# Mutating a minibinder against an archease domain-containing protein

The target was a eukaryotic archease domain-containing protein.

Target sequence: MGEIKEEDWHLPEIKYEYLDHTADMQIHSWGNTVEEAFEQCANGMFGCMTDTDYIEMAETQEIEAEGHDMLSLLFHFLDEFLFLFSAEPYFVAKKVEILEFDKEQFRIKARGFGEQFIIGKHPQRHEVKAITYSNMQVNQTEDGLTHIHVIVDI

Starting binder sequence: MSREEYRRRAASLYRALRERVAYVREKVEEAERTGDEDLAEKYGTLELEREYVEYLERMVARLLRALAQ

This is the structural model for those sequences.
């Protein structure tokens, strides 16, 4: 637990993008499952904060999140990872993997693969100050993809 | 994780949580005071803000219990 295995070195295809917004950053992510869309949303959030190409997967950090519906679960899921960056160990993830997703009780256990943020190694992009509910969406489209929109306060 | 490392992480998280709670409360109060629709959408109505702050306060309480050990 906590060590990086050989299969963990595989990086997922990028399935997120940043949409135009006047003052904040809107992240649009997608996936073939709700889990993948959540994972990609977290990947996109870390990409707001630094250039993920500079992140090495030297360690893992685990979080648990809970909500009372899908949106509050997404909010807390992102917020838990944001706190890993905002406090010790000041962690930035190159990728995030959901280990458990209870869709009936709205609970997640997840793991980030990355390292401590180091000034001089990881470029500083935006400071994500908070996750917001503005335009927050978790939608399954006709093509079977799950799409997520979230605006983070920068 | 060593006991010392755990205490250091818990104390750091406590600081970050307090700062986040203060930031969110300031934004909710600003939205109510000004009627700013963007801030209200971001941080919700007072009811939704209350639920968010309560979640953060539960996180702080967990840290305080852990730090006390």
């Amino acid at each position: 637990m906590g060590e990086i295995k050989e299969e963990d070195w595989h990086l997922p295809e990028i399935k997120y993008e940043y949409l135009d917004h006047t003052a904040d950053m809107q992240i649009h992510s997608w996936g073939n499952t709700v889990e993948e869309a959540f994972e990609q949303c977290a990947n996109g959030m870390f990409g707001c904060m630094t250039d993920t190409d500079y992140i090495e997967m030297a360690e893992t950090q685990e979080i648990e999140a809970e909500g009372h519906d899908m949106l509050s679960l997404l909010f807390h899921f992102l917020d838990e990872f944001l706190f890993l960056f905002s406090a010790e160990p000041y962690f930035v993830a190159k990728k995030v993997e959901i280990l458990e997703f209870d869709k009936e009780q709205f609970r997640i256990k997840a793991r980030g693969f990355g390292e401590q943020f180091i000034i001089g190694k990881h470029p500083q992009r935006h400071e994500v100050k908070a996750i917001t509910y503005s335009n927050m969406q978790v939608n399954q489209t006709e093509d079977g993809l799950t799409h997520i929109h979230v605006i983070v306060d920068i | 994780m060593s006991r010392e490392e755990y205490r250091r992480r818990a104390a750091s998280l406590y600081r970050a949580l307090r700062e986040r709670v203060a930031y969110v409360r300031e934004k909710v109060e600003e939205a109510e005071r000004t009627g700013d629709e963007d801030l209200a959408e971001k941080y919700g109505t007072l009811e939704l803000e209350r639920e968010y702050v309560e979640y953060l306060e539960r996180m702080v309480a967990r840290l305080l219990r852990a730090l006390a050990q």

All structures and binding effects described here were inferred by computation, not observed in experiments.

## Candidate 1: A16V

A16, on the binder's first helix, lay against target F83 and S86. With valine there, the candidate ranked about the same, and the starting design remained the parent sequence. V16 kept those neighbours and reached target A87, while binder R20 lost its hydrogen bond to target S86. The site apparently had room for a slightly larger hydrophobic group but offered no net reward for it.

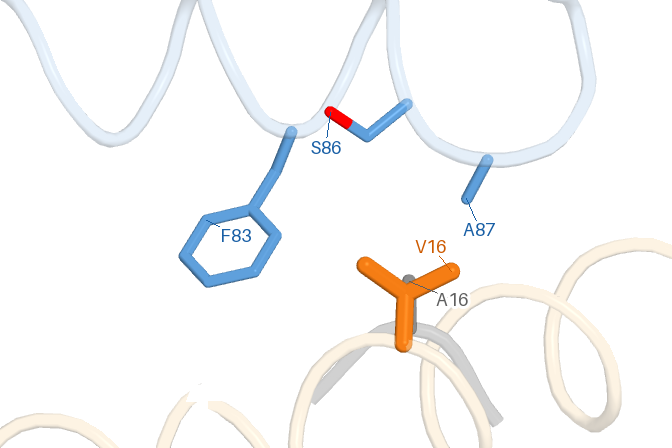
A16V beside target F83, S86 and A87, with the old side chain in gray, the new one in orange and target residues in blue. Here and below, any dashes link polar atoms that lie close in one sampled model; the description keeps to bonds found in a majority of the models.

## Candidate 2: E41V/E51Y

Binder E41, on helix 2, rested on target S134 and shared a backbone hydrogen bond with it, while E51 on helix 3 only grazed target H68. The pair of mutations ranked worse and was dropped.

Y51 found target F75, and binder K42 gained a salt bridge to target D153. However, V41 made no lasting contact, and K42 lost its backbone hydrogen bond to target Y133. Loosening the backbone pairing along this target loop may have outweighed the new aromatic contact, although neither mutation was tested alone.

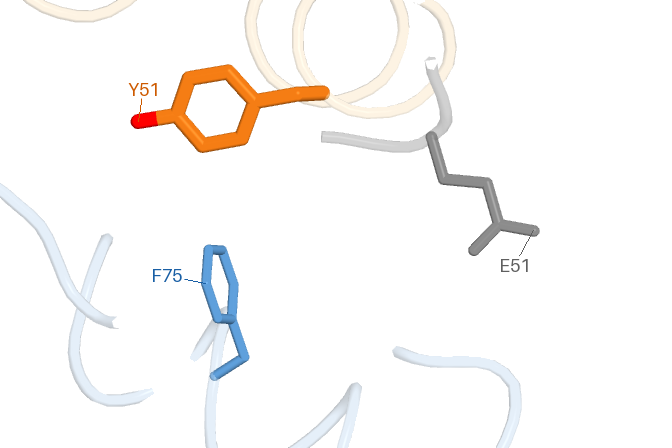
E51Y near target F75, with the old binder superimposed on the new pose.

## Candidate 3: A66R

A66, near the end of the binder's third helix, had no persistent contact with the target. Arginine there was predicted to improve binding, and A66R became part of the parent sequence.

R66 lay along target E64, formed a salt bridge with it and hydrogen-bonded to the backbone of target E62. Packing also shifted elsewhere: binder Y52, M59 and V60 settled against target D79, E80 and F83, respectively, while binder L17 and R20 drew away from F83. A polar residue may suit this acidic strand better than alanine, though the benefit could also have come from the repacking of helix 3.

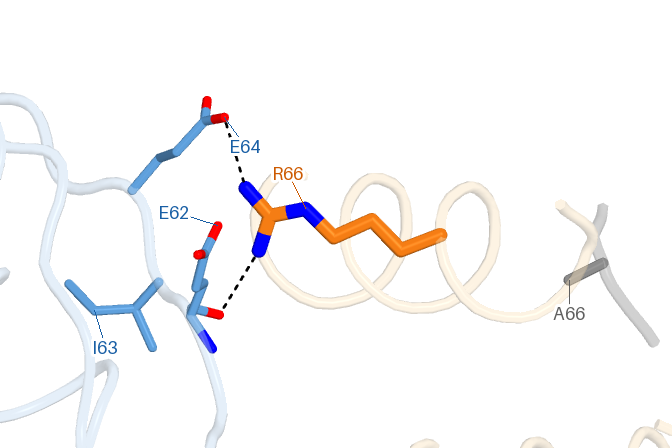
A66R beside target E62, I63 and E64, with the old binder overlaid on the new pose.

## Candidate 4: R20Q/R62N

Binder R20 formed a salt bridge with target D79, touched L82, and hydrogen-bonded to S86 and the backbone of K129. On helix 3, binder R62 paired with target E80 and bonded to the backbone of E64. This candidate ranked far worse and was not kept.

No reliable binding pose emerged. Glutamine and asparagine can donate hydrogen bonds but lack arginine's charge and reach, which probably mattered opposite the target's acidic helix. The cost of each mutation could not be separated.

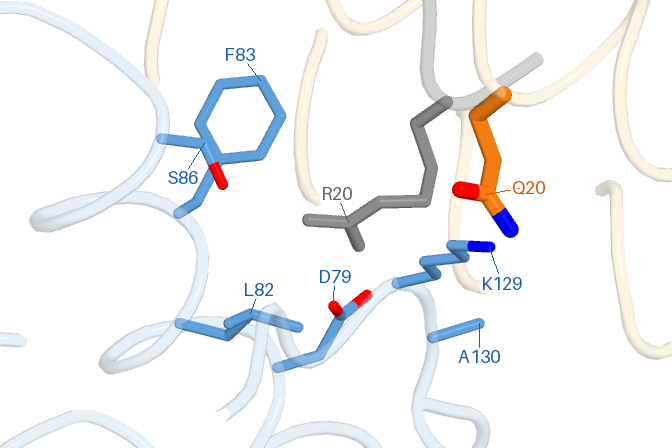
R20Q placed on the parent's pose, among target D79, L82, F83, S86, K129 and A130.

## Candidate 5: K42E/Y55H

On binder helix 2, K42 made a salt bridge with target D24, leaned on T132 and paired backbone to backbone with Y133. On helix 3, Y55 lay against target H76 and hydrogen-bonded to E80. Together the mutations were predicted to impair binding severely, so the parent sequence stood.

The binder could not be placed with confidence. Glutamate would face a like charge at target D24, and histidine might be too short to reach target E80. Either or both could have contributed.

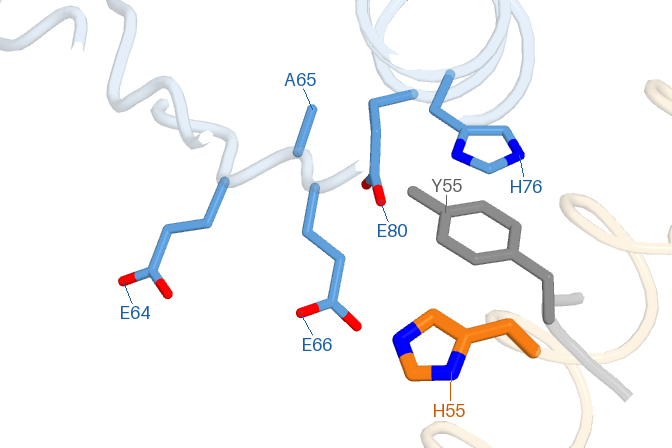
Y55H mapped onto the parent's pose, near target E64, A65, E66, H76 and E80.

## Candidate 6: Y52Q

Y52 on binder helix 3 packed against target F75 and D79 and hydrogen-bonded to the latter. Glutamine ranked worse and was not carried forward. Q52 still touched F75 but no longer engaged D79, and binder R20 traded its contacts with target L82 and S86 for packing on F83 and A130. Tyrosine probably fitted because its ring could meet a hydrophobic neighbour while holding a hydroxyl out to the carboxylate.

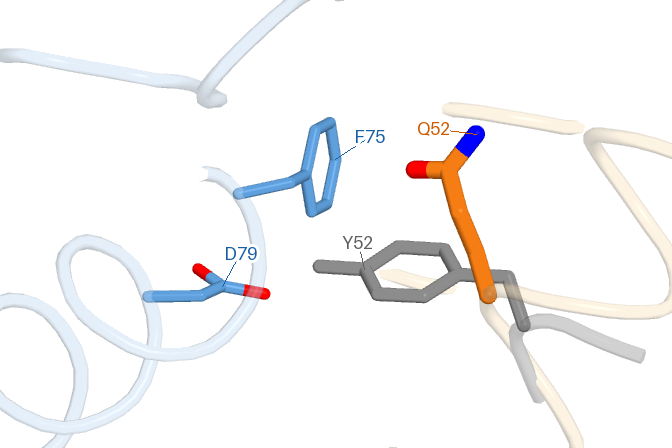
Y52Q beside target F75 and D79.

## Candidate 7: K42H

Here binder K42, the partner of target D24, T132 and Y133, was changed by itself to histidine. The candidate ranked far worse and was discarded. It had no dependable pose from which to read new contacts. Histidine is shorter than lysine and mostly uncharged at neutral pH, so it would be a poor substitute in the salt bridge to D24.

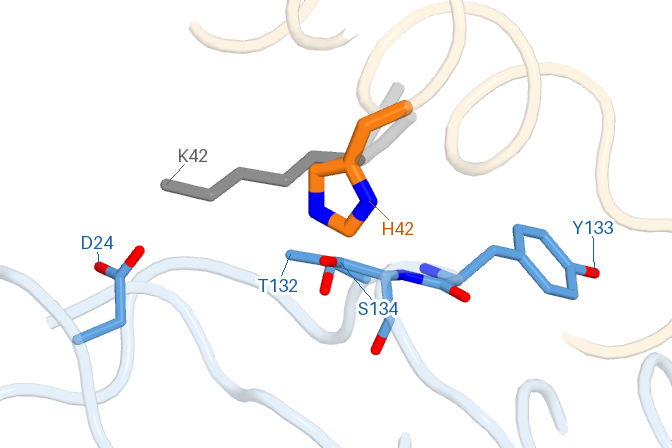
K42H superimposed on the parent's pose, with target D24, T132, Y133 and S134.

## Candidate 8: K42Q

Glutamine offered a flexible, neutral replacement for the same binder lysine, which lay across target T132 and reached D24. A large loss of binding was predicted, and the parent sequence kept K42.

Again the binding pose was uncertain. Both glutamine and histidine retain the backbone groups that paired with target Y133, so those groups were apparently insufficient. The likeliest requirement was a positive charge on a long side chain, which also fitted the result for K42E/Y55H.

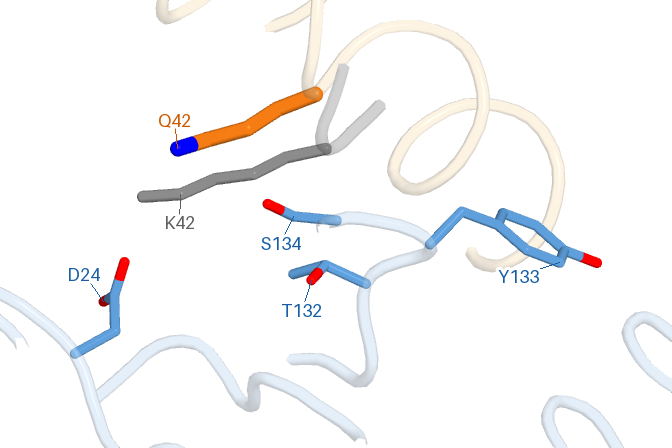
K42Q set on the parent's pose, with target D24, T132, Y133 and S134.

## Candidate 9: Y43N/R62K

Y43 on binder helix 2 covered target A130, T132 and D153, with a hydrogen bond to D153. Binder R62 engaged target E80 and the backbone of E64. The double mutation ranked far worse and was set aside.

Neither N43 nor K62 held a steady contact, and binder E41 and K42 lost their packing on target S134 and T132. Asparagine lacks tyrosine's broad surface, while lysine keeps arginine's charge without its branched array of hydrogen-bond donors. Either deficit might explain the result.

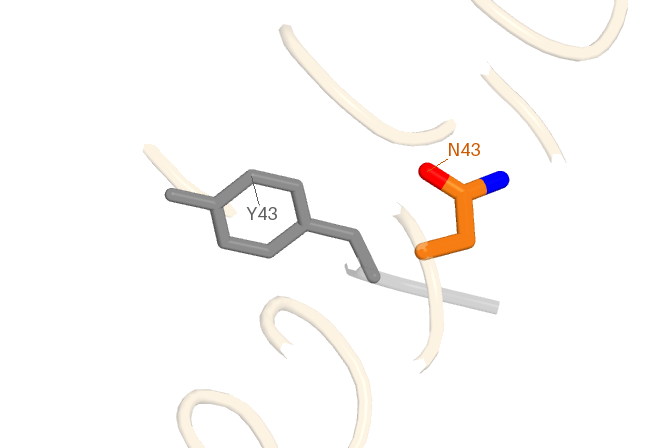
Y43N with the old binder overlaid on the new pose and no target residue near enough to draw.

## Candidate 10: R20W/Y23G

Both mutations fell on binder helix 1, where R20 linked target D79, L82, S86 and K129, and Y23 lay over target K129 and A130 while hydrogen-bonding to D153. They were predicted to impair binding greatly and were not retained.

No convincing arrangement of the complex was found. Tryptophan put a bulky neutral ring into a polar network, and glycine removed a packing surface and tends to destabilize helices. The blame could not be assigned to one of them.

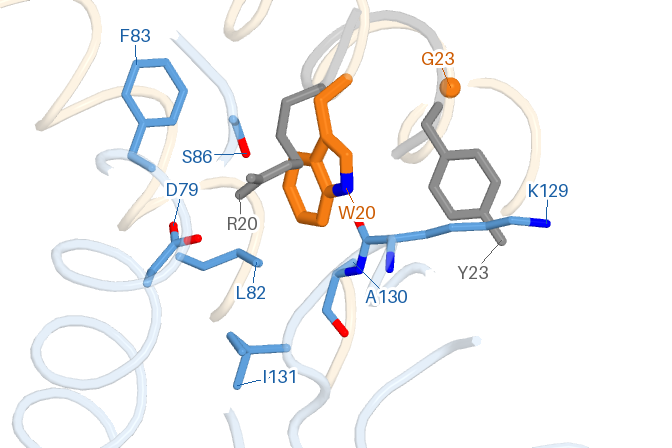
R20W/Y23G on the parent's pose, facing target D79, L82, F83, S86, K129, A130 and I131.

## Candidate 11: Y43E

This mutation exchanged binder Y43, which touched target A130, T132 and D153, for an acidic residue. It ranked worse, leaving the parent sequence unchanged.

E43 found no stable partner and the pose shifted. Helix 1 picked up contacts with target F83 and Y90, but binder K42 lost its salt bridge to target D24, and helix 2 lost packing on target T132 and S134. As that packing also disappeared with Y43N/R62K, the tyrosine ring probably helped seat its neighbours. Repulsion from target D153 may have added to the cost.

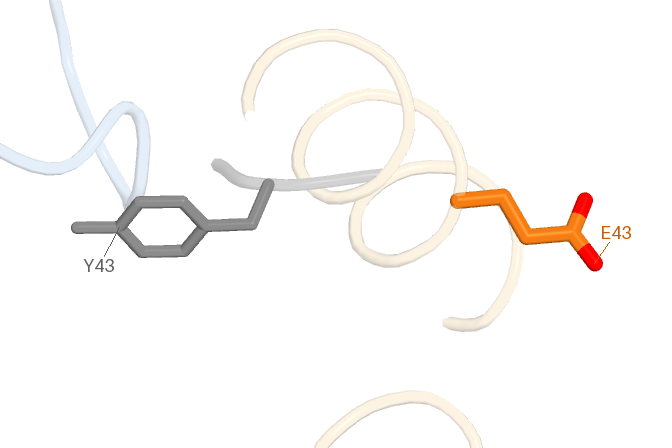
Y43E with the old binder superimposed on the new pose and no target residue within drawing range.

## Candidate 12: R66N

Binder R66, which contacted target E64 and the backbone of E62, was shortened to asparagine. Predicted binding was essentially unchanged, and arginine stayed in the parent sequence.

N66 had no regular contact with the target, so the salt bridge appeared dispensable and could not by itself account for the gain from A66R. Both polar residues seemed acceptable here, but the contacts did not explain their advantage over alanine.

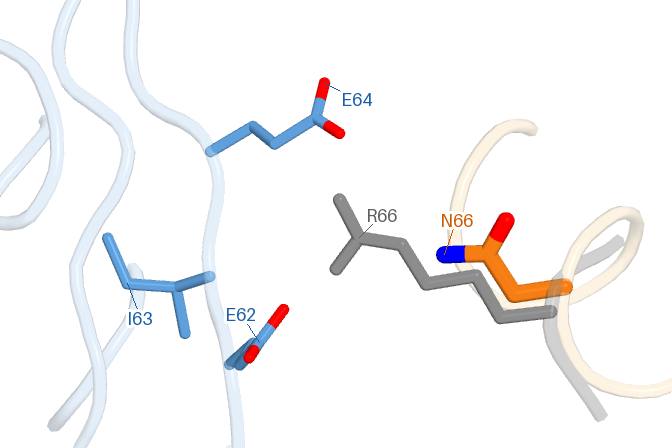
R66N next to target E62, I63 and E64.

## Candidate 13: A16W/Y55H

In the parent sequence, binder A16 sat against target F83, S86 and A87, and binder Y55 touched target H76 and hydrogen-bonded to E80. The candidate ranked far worse and was dropped.

W16 kept the same neighbours, while H55 stayed on H76 but bonded to target D79 instead of E80. Binder R8, R15 and R20 lost contacts along helix 1, suggesting that tryptophan crowded a site that had tolerated valine. Losing the tyrosine's bond to E80 was also a plausible cause.

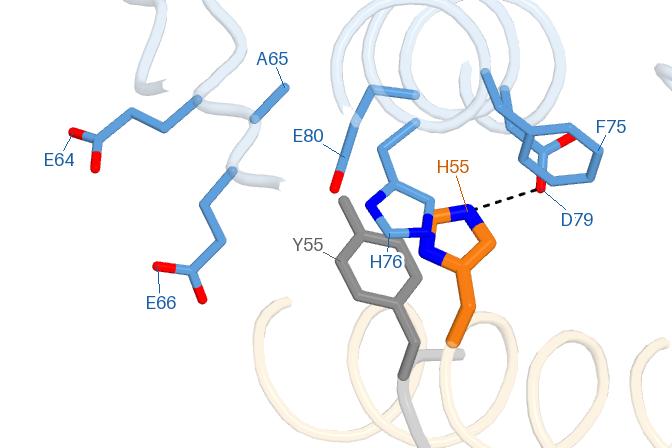
Y55H among target E64, A65, E66, F75, H76, D79 and E80.

## Candidate 14: R15Q/E41R

R15 on binder helix 1 hydrogen-bonded to the backbone of target S86, while binder E41 touched target S134 and bonded to the backbone of N135. Changing both was predicted to impair binding sharply, and neither mutation was kept.

Q15 and R41 both lacked lasting contacts. Glutamine may have been too short, and arginine's side chain cannot accept hydrogen bonds as glutamate's does. Their individual effects remained unresolved.

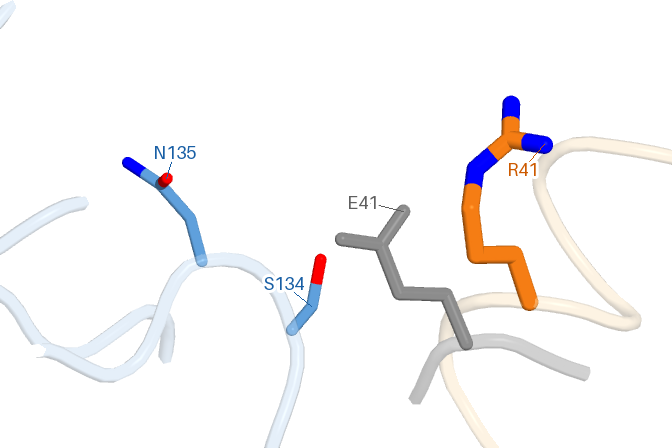
E41R beside target S134 and N135.

## Candidate 15: R8K/R9F

Near the start of binder helix 1, R8 and R9 both lay against target E88, with R8 forming a salt bridge and R9 bonding to its backbone. This candidate ranked far worse, so the parent sequence was retained.

Its position on the target was poorly defined. Lysine preserved a charge but changed the bonding geometry, and phenylalanine offered neither charge nor a side-chain donor. Together they may have released this end of the helix from the E88 loop.

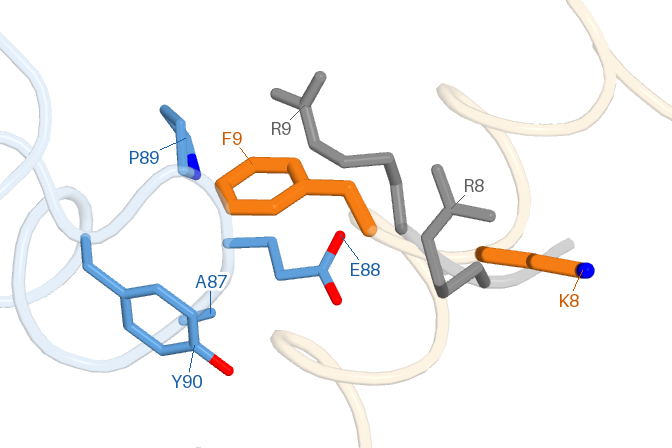
R8K/R9F laid over the parent's pose, near target A87, E88, P89 and Y90.

## Candidate 16: L17F/L63R

Binder L17 on helix 1 and L63 on helix 3 each made only glancing contact with target F83. The combination ranked better, and both mutations joined A66R in the parent sequence.

F17 still only brushed F83, whereas R63 formed a salt bridge with target E80 and hydrogen-bonded to its backbone. Binder R20 and L56 gained packing on F83 as L13 and V60 lost it, and binder L48 met target Y133. The added charge pairing was an attractive explanation, but F17 might have contributed through the repacking, and neither mutation was isolated.

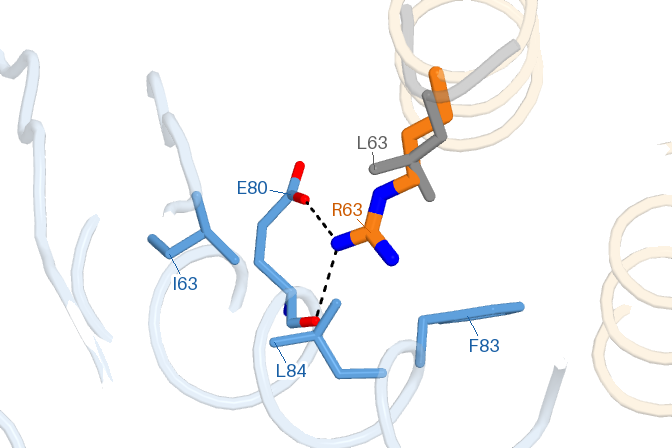
L63R with target I63, E80, F83 and L84.

## Candidate 17: Y55S/L56I

On binder helix 3, Y55 spanned target E66, H76 and E80 and hydrogen-bonded to E80, while L56 rested on target F83. The mutations were predicted to impair binding by a wide margin and were not adopted.

S55 touched and hydrogen-bonded to H76 alone, and I56 stayed on F83. Farther away, binder E41 and K42 lost their hydrogen bonds to the target backbone. As with histidine at position 55, the shorter side chain probably could not replace tyrosine's reach to E80, although the β-branched isoleucine may also have disturbed the helix.

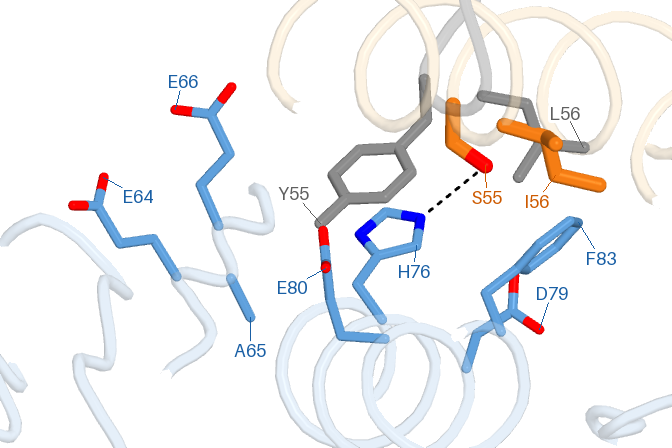
Y55S/L56I facing target E64, A65, E66, H76, D79, E80 and F83.

## The L17F/L63R/A66R design

The best design carried L17F/L63R/A66R. It ranked far better than the starting binder, and its interface was predicted with confidence.

Final binder sequence: MSREEYRRRAASLYRAFRERVAYVREKVEEAERTGDEDLAEKYGTLELEREYVEYLERMVARRLRRLAQ

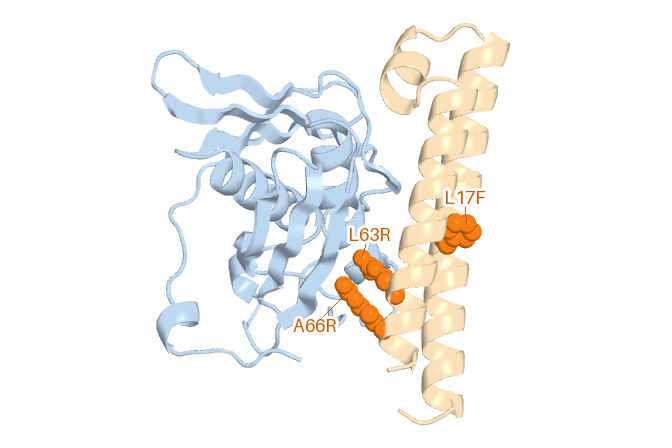
The whole final complex, with the target in pale blue, the binder in pale orange and the L17F/L63R/A66R side chains as orange spheres.

## What this target wants from a binder

The predictions favored long, positively charged side chains opposite the target's carboxylates. The clearest case was binder K42 facing target D24. Paired mutations also supported binder arginines at positions 8 and 9 for target E88, at 20 for D79, and at 62 and 63 for E80, with R63 tested only alongside F17. Binder position 66 was more permissive, accepting arginine or asparagine.

They also favored tyrosines that combined packing with a hydrogen bond to an acid: binder Y43 with target D153 and binder Y52 with target D79, with less direct support for binder Y23 and Y55. Around target F83, binder A16, L56 and M59 supplied hydrophobic contact, and position 16 tolerated valine.

The changes to avoid, by these predictions, were removing the charge at binder position 42 and shortening the interface tyrosines. Tryptophan at position 16 and replacements for binder E41 beside the target's S134 loop also looked risky, although each was seen only with another mutation.